Researcher: The target is a bacterial HNH nuclease domain-containing protein: MSYSNETIQRVWNKATIVAGYDSSLWRQDQCGAWIYRHSYGLTSEHGWELDHITPKSKGGSDLLSNLRALHWQNNRSKSDGRLVCVVP

The starting binder is a nanobody: EVQLVESGGGLVQPGGSLRLSCAASGYTISNYLMGWYRQAPGKGREFVAAISDRGRTNYADSVKGRFTISRDNSKNTVYLQMNSLRAEDTAVYYCAALIGSGPGELYWGQGTQVTVSS

Modelled complex:
């Protein structure tokens, strides 16, 4: 899927801020995995992707409320549409 | 010690091209995400492009389709090919390396000036 940079930034802004780290560059997904803002869409160590909280196949929307940032390994390890944290 | 040295900047007319190079020493870039940032006078530092260890790339919208980041691991060097240059591309361009586990550290070069002017 292709998202606008504005949407990518808005979803980034929902990710967990960690005190002591620059929140414009470093945040954590809901599994506690570190993600780097400019590794969006990459499978590098801190790469991350946009994920539909409710999958589109199950009627999930593209609204910001239904989008989250996930480390790429957490996003790709989901079982039956459910998040299974594999990183950290 | 990690050192990043940028080169290839200069004065160019609008529509012109430049190729920036970033030579790394003190470590091998082959395993790291590398990138380019730029800073125009009076403005904050802006992301330009990134390339992963596996060669996948990310670009700022303002440069997509005009700029190409690449890496040559055998020369321990990252490049930025800049085509169709515009006045708004005028900035100091910095090479950056993301090094470390967990939240890593960004290592920066000293920068190279690019000026796009008639």
């Amino acid at each position: 899927m292709s998202y606008s940079n504005e949407t990518i930034q808005r979803v980034w802004n929902k990710a967990t801020i960690v005190a002591g780290y620059d929140s414009s560059l470093w945040r954590q997904d809901q599994c506690g995995a570190w993600i780097y803002r400019h590794s969006y869409g990459l499978t590098s160590e801190h790469g991350w992707e946009l994920d539909h909280i409710t999958p589109k196949s199950k009627g999930g929307s593209d609204l910001l409320s239904n989008l989250r940032a996930l480390h790429w390994q957490n996003n790709r390890s989901k079982s039956d549409g459910r998040l299974v944290c594999v990183v950290p | 010690e990690v050192q990043l040295v940028e080169s290839g900047g200069g004065l160019v007319q609008p529509g012109g091209s430049l190729r920036l190079s970033c030579a790394a020493s003190g470590y091998t870039i082959s395993n790291y995400l590398m990138g380019w940032y730029r800073q125009a006078p009076g403005k904050g530092r802006e992301f330009v492009a990134a390339i992963s260890d596996r060669g996948r790339t990310n670009y700022a919208d303002s440069v997509k389709g005009r700029f190409t980041i690449s890496r040559d691991n055998s020369k321990n060097t990252v490049y930025l090919q800049m085509n169709s240059l515009r006045a708004e591309d005028t900035a100091v361009y910095y090479c950056a390396a993301l090094i470390g586990s967990g939240p890593g550290e960004l290592y920066w070069g000293q920068g190279t000036q690019v000026t796009v002017s008639s």

Where do they meet?

Modeller: On target strand residues Trp26, Trp34 and Tyr36, nearby Tyr21, and the loop from His38 to His46, with helical Asn5 and Arg76 also at the site. Numbering is sequential along each chain, not an antibody scheme. Structures and the effects of sequence changes are all computed, not measured.

Initially, the binder's CDR3 lays Leu98, Pro103 and Leu106 against the target's aromatic residues, while Asn58 in CDR2 hydrogen-bonds to the backbone of target His38 and Tyr40. From the framework, Tyr37 bonds to target Tyr36, Phe47 rests on His38, and Asp61 bonds to Asn5.

Researcher: Is p.Leu33Asp/p.Ser101Arg in the binder likely to hurt the interaction?

Modeller: Yes, it likely does. Leu33 in CDR1 only brushes target Tyr36, Ser39, Leu42 and Ser44, and Ser101 in CDR3 grazes Glu45. The variant has no reliable pose. A carboxylate may be costly to bury beside Tyr36 and Leu42, but the starting design stays the running best.

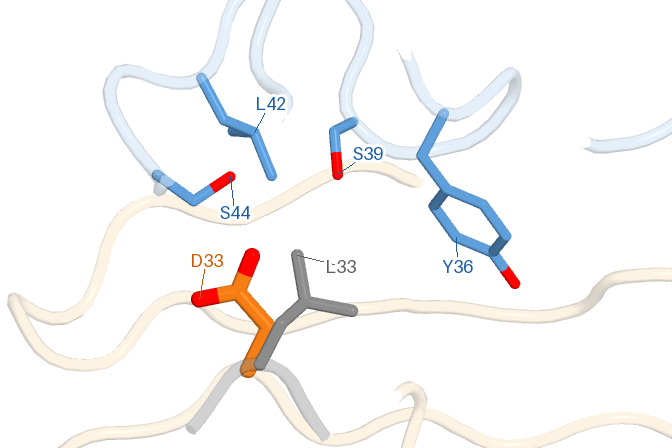
p.Leu33Asp overlaid on the earlier pose near target Tyr36, Ser39, Leu42 and Ser44, with the old side chain gray, the new orange and target residues blue. Dashes in these pictures mark polar contacts in a single prediction; the text goes by what most predictions agree on, which may be fewer bonds.

Researcher: Is p.Ser52Asp/p.Arg56Lys better, worse or the same for binding?

Modeller: Predicted to be far better, and it becomes the running best. Both CDR2 residues hardly reached target Leu42. Now Asp52 lies against it and hydrogen-bonds to the Thr43 backbone, while Lys56 bonds to the Gly41 backbone, despite the like charge of target Arg76 nearby. Binder Leu33 settles onto target Tyr36, and binder Asn58 loses its Tyr40 bond. Gripping the loop's backbone plausibly explains the gain, though the credit is shared.

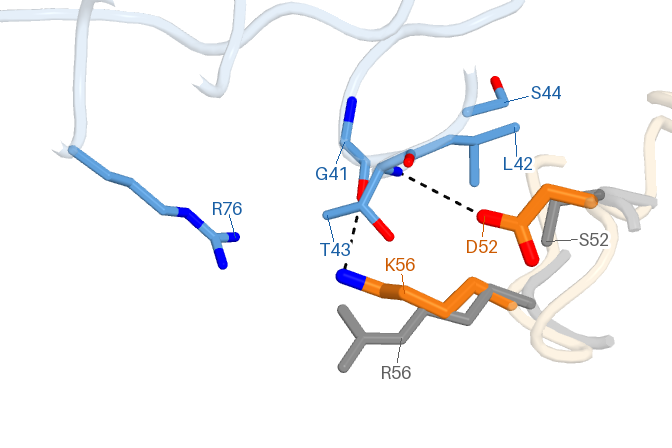
p.Ser52Asp/p.Arg56Lys with target Gly41, Leu42, Thr43, Ser44 and Arg76.

Researcher: Is p.Leu33Phe/p.Arg54Ser affinity-enhancing, affinity-reducing or neutral?

Modeller: Affinity-enhancing in the prediction, so both carry forward. Leu33 leaned on target Tyr36 alone, whereas Phe33 also covers His38, Ser39 and Leu42, suggesting that a flat ring fills this space better. Ser54 in CDR2 keeps the hydrogen bond Arg54 made to target Thr43, and binder Asp52 adds another to that residue. Binder Lys56 trades its Gly41 bond for packing against Leu42 and Thr43.

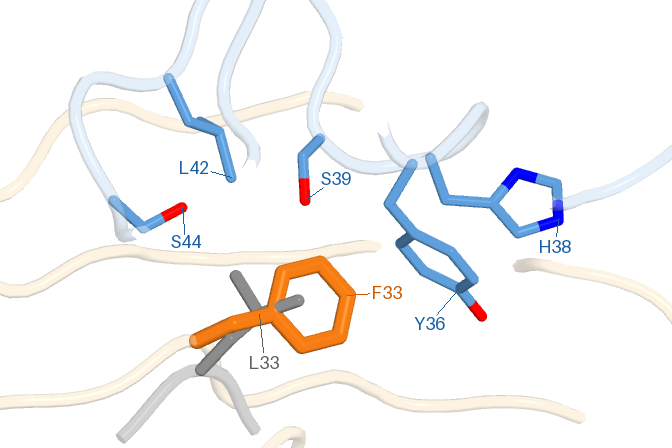
p.Leu33Phe with target Tyr36, His38, Ser39 and Leu42.

Researcher: Would p.Asp52Tyr/p.Pro103Arg bind any differently from the running best?

Modeller: Yes, far more weakly as modelled, so it is dropped. Asp52 holds target Thr43 twice, and Pro103 nestles among target Tyr21, Trp26 and Trp34. No dependable pose emerges. Tyrosine may crowd the loop, and a long, charged arginine may fit poorly where compact proline meets aromatic rings.

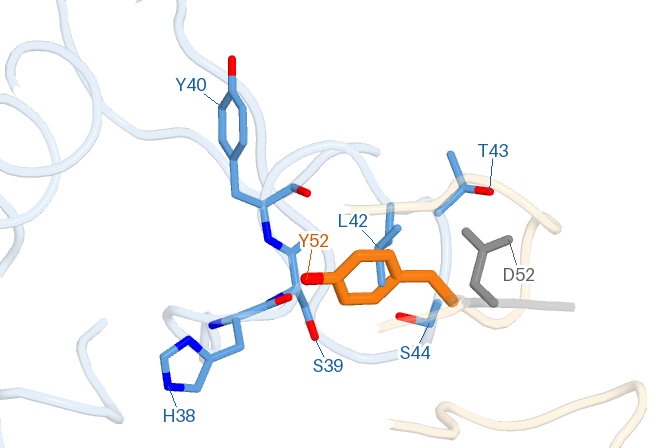
p.Asp52Tyr overlaid on the earlier pose near target Leu42, Thr43 and Ser44.

Researcher: Is p.Asp52Thr/p.Leu98Asn likely to hurt?

Modeller: Yes, probably severely, and the running best stands. The binder cannot be placed with confidence. Threonine lacks the carboxylate that suits target Thr43, and asparagine puts a polar amide where Leu98 lies against target Trp26, Tyr36 and His46. Either could be responsible.

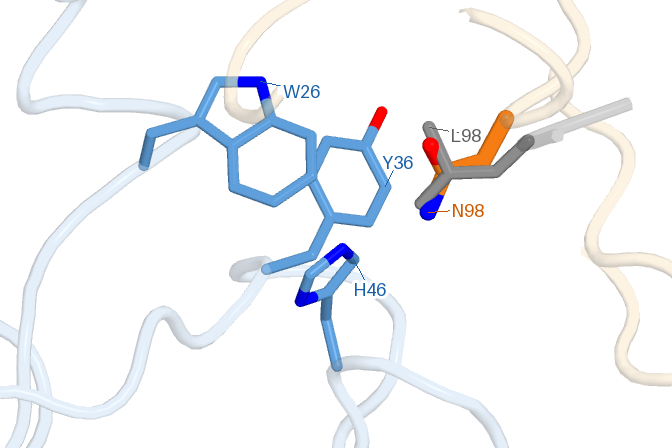
p.Leu98Asn with target Trp26, Tyr36 and His46.

Researcher: How does p.Ser101Arg/p.Leu106Phe compare with the running best?

Modeller: It is predicted to bind better, and takes over. Ser101 only skimmed target Glu45 and His46, while Arg101 lies against Glu45, an opposite charge, though no salt bridge is evident. Leu106 had drifted to a faint touch on target Tyr36, and Phe106 restores the packing. The backbone of binder Gly102 gains a hydrogen bond to target Trp34, while binder Tyr37 loses packing on His38. Arg101 also appeared in the first design, which points towards Asp33 as the trouble there, although the background differed.

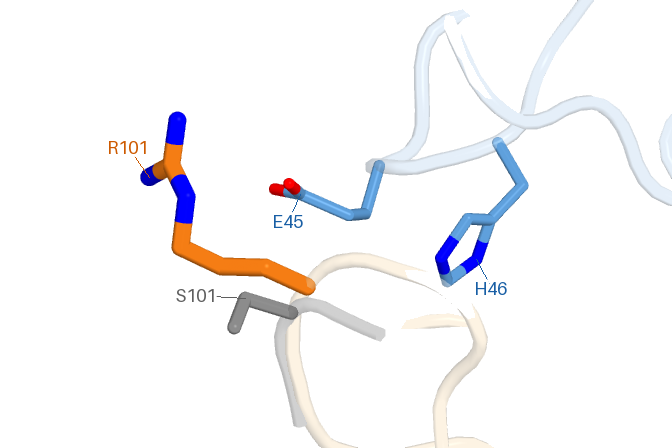
p.Ser101Arg with target Glu45 and His46.

Researcher: How would you categorise p.Phe33Pro/p.Asn58Asp?

Modeller: Strongly affinity-reducing, by prediction, so neither is kept. There is no trustworthy pose. Proline cannot span target Tyr36, His38, Ser39 and Leu42 as Phe33 does, and it constrains the backbone. Aspartate lacks the amide donor that Asn58 may use in bonding to the target His38 backbone.

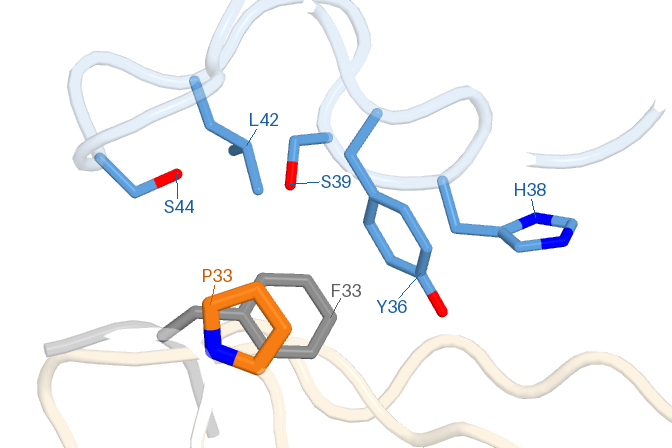
p.Phe33Pro with target Tyr36, His38, Ser39 and Leu42.

Researcher: Would p.Lys56Glu/p.Asn58Thr change binding?

Modeller: Yes, it is expected to be much weaker, and is set aside. Glutamate might seem a good answer to target Arg76, yet the binding arrangement becomes uncertain. Lys56 also packs against target Leu42 and Thr43, which glutamate may do less well, and threonine may be too short to reach the His38 backbone. The charge reversal cannot be judged separately.

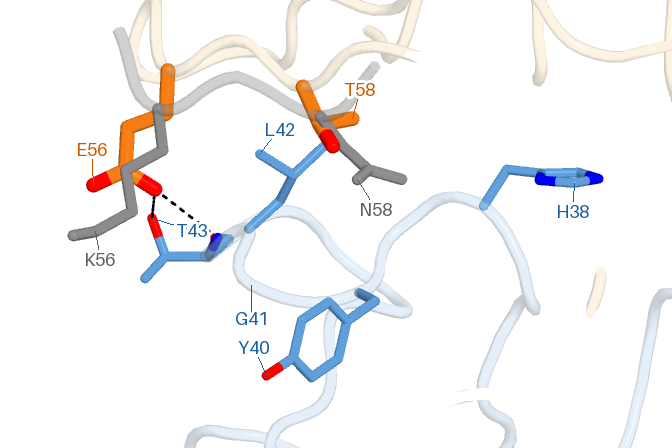
p.Lys56Glu/p.Asn58Thr with target His38, Tyr40, Gly41, Leu42 and Thr43.

Researcher: Is p.Phe33Ile/p.Pro103Ser likely to harm the interaction?

Modeller: Yes, likely a great deal, so the running best is unchanged. No convincing pose is found. Isoleucine is hydrophobic but lacks the ring's reach across target Tyr36 and Leu42, while serine offers target Tyr21, Trp26 and Trp34 less nonpolar surface than proline and may loosen CDR3.

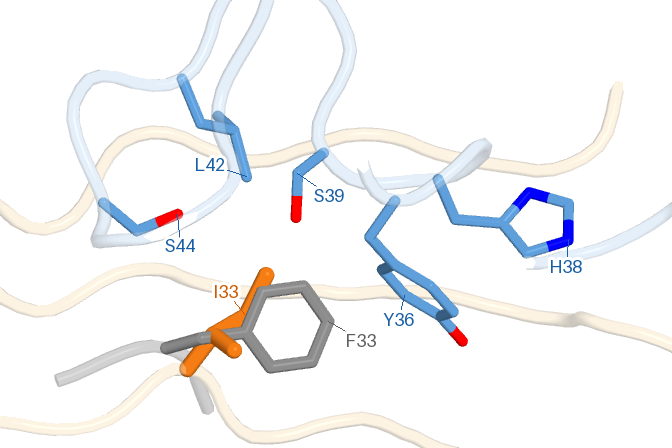
p.Phe33Ile with target Tyr36, His38, Ser39 and Leu42.

Researcher: Is p.Leu98Phe/p.Gly102Phe better, worse or the same?

Modeller: Far worse in the prediction, and not retained. Phe98 keeps leucine's contacts with target Trp26 and His46 but loses Tyr36. Phe102 merely grazes His46, and the backbone bond from Gly102 to target Trp34 disappears. The extra bulk seems to disturb CDR3's fit against these aromatics.

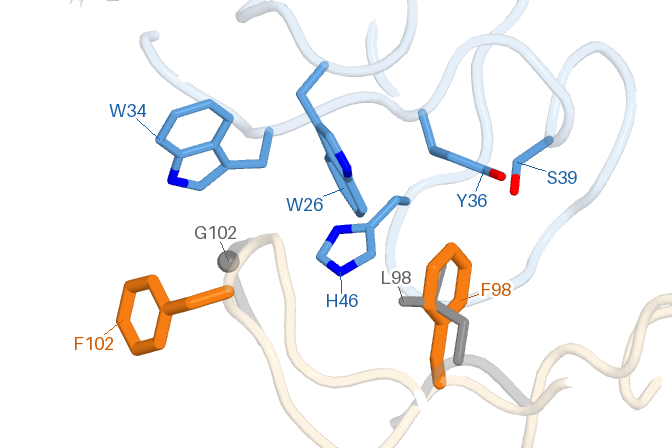
p.Leu98Phe/p.Gly102Phe with target Trp26, Trp34, Tyr36 and His46.

Researcher: Which category fits p.Asn58Met/p.Gly100Glu?

Modeller: Predicted to be sharply affinity-reducing, so it is discarded. The pose is unresolved. Methionine cannot reproduce asparagine's polar bond to the target His38 backbone. Gly100 in CDR3 sits lightly beside target Glu45 and His46, where a glutamate could bring both crowding and charge repulsion.

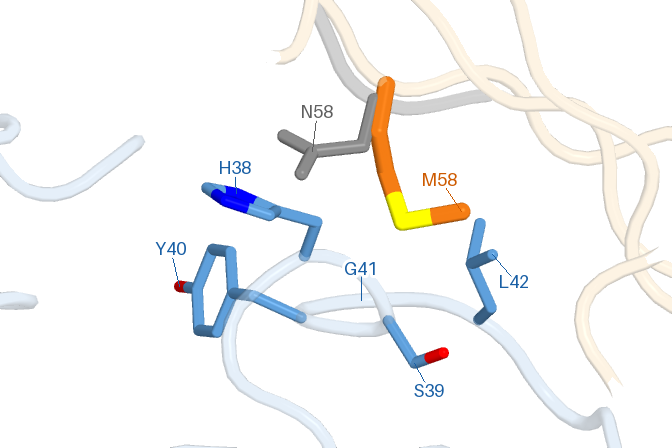
p.Asn58Met overlaid on the earlier pose near target His38, Tyr40 and Leu42.

Researcher: Would p.Phe33Trp/p.Ser54Arg bind differently?

Modeller: Yes, much more weakly as computed, and the running best holds. Trp33 keeps target Tyr36, reaches Ser44 and hydrogen-bonds to Ser39, but gives up packing on His38 and Leu42. Arg54 loses serine's bond to target Thr43 and lies near the positive Arg76. Binder Lys56 swaps its Leu42 and Thr43 packing for the Gly41 backbone, and binder Gly102 lets go of Trp34. Since Arg54 bonded to Thr43 in an earlier design, the larger ring may be shifting the interface.

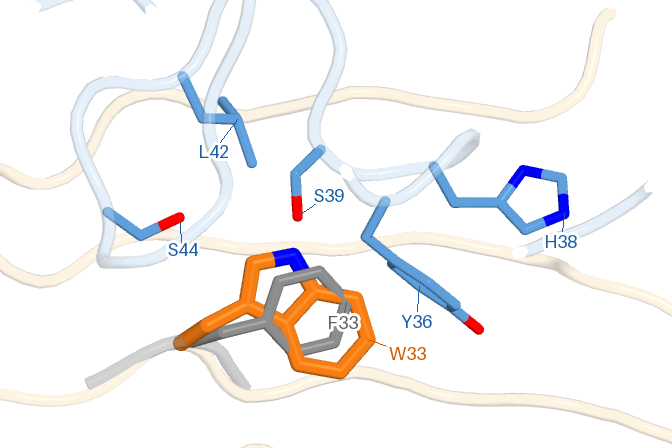
p.Phe33Trp with target Tyr36, His38, Ser39, Leu42 and Ser44.

Researcher: Is p.Asp52Ser/p.Phe106Met likely to hurt?

Modeller: Yes, probably badly, so both are left behind. The docking is too uncertain to show new contacts. Serine at 52 hardly reached the target loop originally, so the two bonds to Thr43 are probably forfeited. Flexible methionine may also cover target Tyr36 less well than phenylalanine.

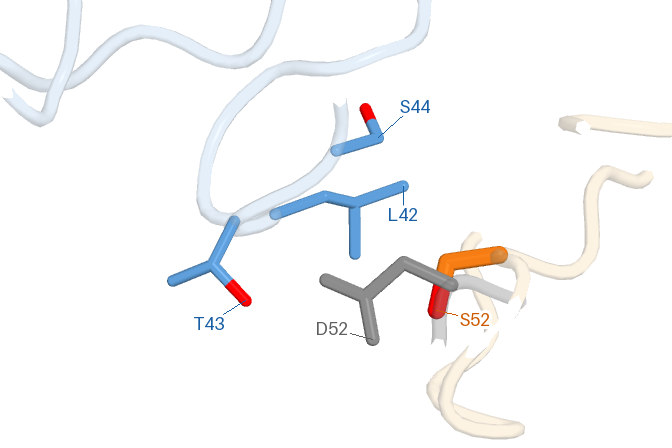
p.Asp52Ser with target Leu42, Thr43 and Ser44.

Researcher: Where does p.Thr57Lys/p.Gly100Phe stand against the running best?

Modeller: Far below it in predicted binding, and it goes no further. Lys57 in CDR2 only brushes target Leu42, as threonine did. Phe100 grazes target His46 and loses glycine's faint touch on Glu45. Elsewhere, binder Leu98 comes off target Tyr36 and binder Gly102 loses its Trp34 bond, suggesting that CDR3 relies on glycine at 100 for its shape.

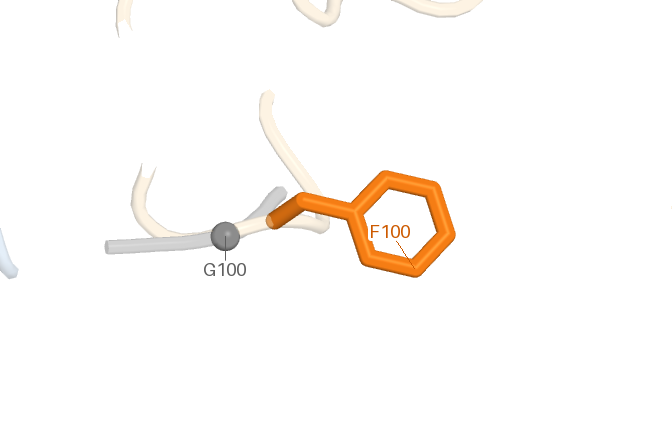
p.Gly100Phe, with no target residue close enough to be drawn.

Researcher: Does p.Asn58Ala/p.Leu98Ile enhance affinity, reduce it or leave it alone?

Modeller: It is predicted to reduce it, and is not adopted. Ala58 loses the backbone bond to target His38, only skimming His38, Tyr40 and Leu42. Ile98 keeps target Trp26 and Tyr36 but misses His46. Binder Asp52 gains packing on target Ser44, and binder Phe106 on Trp26, which apparently does not compensate.

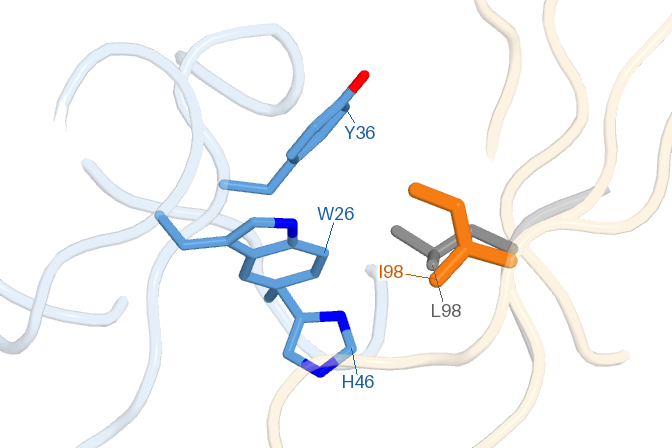
p.Leu98Ile with target Trp26, Tyr36 and His46.

Researcher: Would p.Asp52Gln/p.Arg101Asn alter binding?

Modeller: Yes, it is modelled as far weaker, leaving the running best in place. No credible pose results. Glutamine is longer than aspartate and uncharged, so it may miss the geometry at target Thr43. Asparagine lacks arginine's reach and charge towards target Glu45.

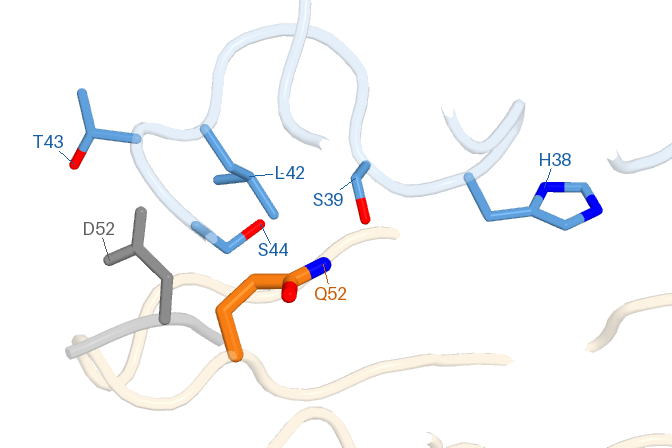
p.Asp52Gln with target Leu42, Thr43 and Ser44.

Researcher: Is p.Ala50Met/p.Arg101Glu likely to damage the interaction?

Modeller: Yes, likely heavily, and it is not carried forward. The binder's placement is unreliable. Ala50 in CDR2 just touches target His38 and Leu42, where methionine may not have room, and Glu101 would face target Glu45 with a like charge.

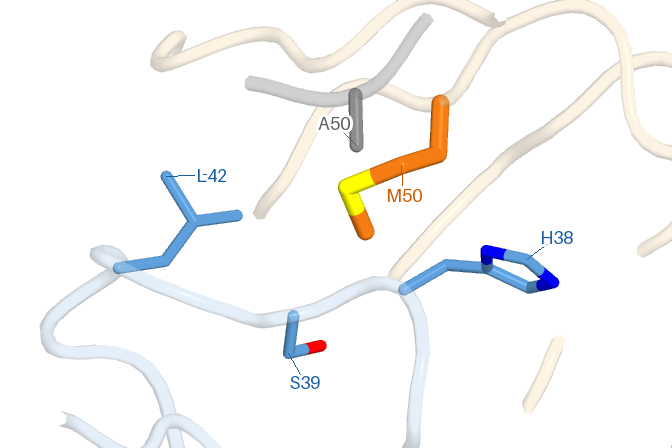
p.Ala50Met with target His38, Ser39 and Leu42.

Researcher: Which design is best overall?

Modeller: The one carrying p.Leu33Phe/p.Ser52Asp/p.Arg54Ser/p.Arg56Lys/p.Ser101Arg/p.Leu106Phe. It has a confidently modelled interface and is predicted to bind far better than the start: EVQLVESGGGLVQPGGSLRLSCAASGYTISNYFMGWYRQAPGKGREFVAAIDDSGKTNYADSVKGRFTISRDNSKNTVYLQMNSLRAEDTAVYYCAALIGRGPGEFYWGQGTQVTVSS

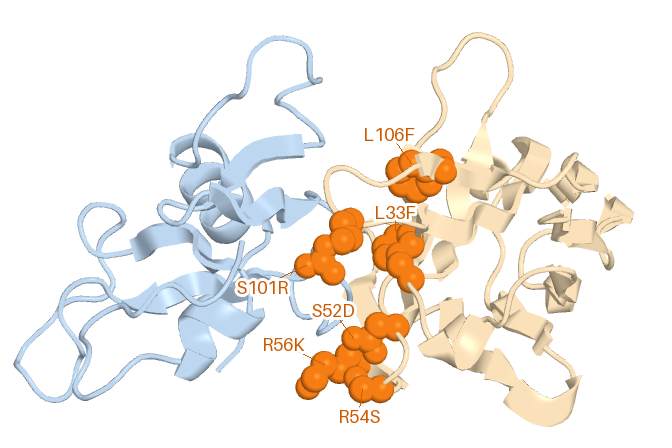
The final complex, with the target pale blue, the binder pale orange and side chains differing from the start as orange spheres.

Researcher: What does this target want from a binder?

Modeller: The replacements came in pairs, so individual preferences are inferences. At the target loop, the predictions favor binder Asp52 and Ser54 hydrogen-bonding to Thr43, Lys56 lying along Leu42 and Thr43, and an amide at Asn58 for the His38 backbone. A phenyl ring at 33 links that loop to target Tyr36, supported by framework Tyr37 and Phe47.

Against the target's aromatics, they favor nonpolar side chains of fitting size, namely binder Leu98, Pro103 and Phe106. Gly102 leaves its backbone free to bond to target Trp34, and a long, positive Arg101 faces target Glu45.

They disfavor bulk at binder 50, 100 and 102, acidic residues near target Glu45, polar replacements at 98 and 103, and giving up Phe33, Asp52 or Asn58, even for similar side chains.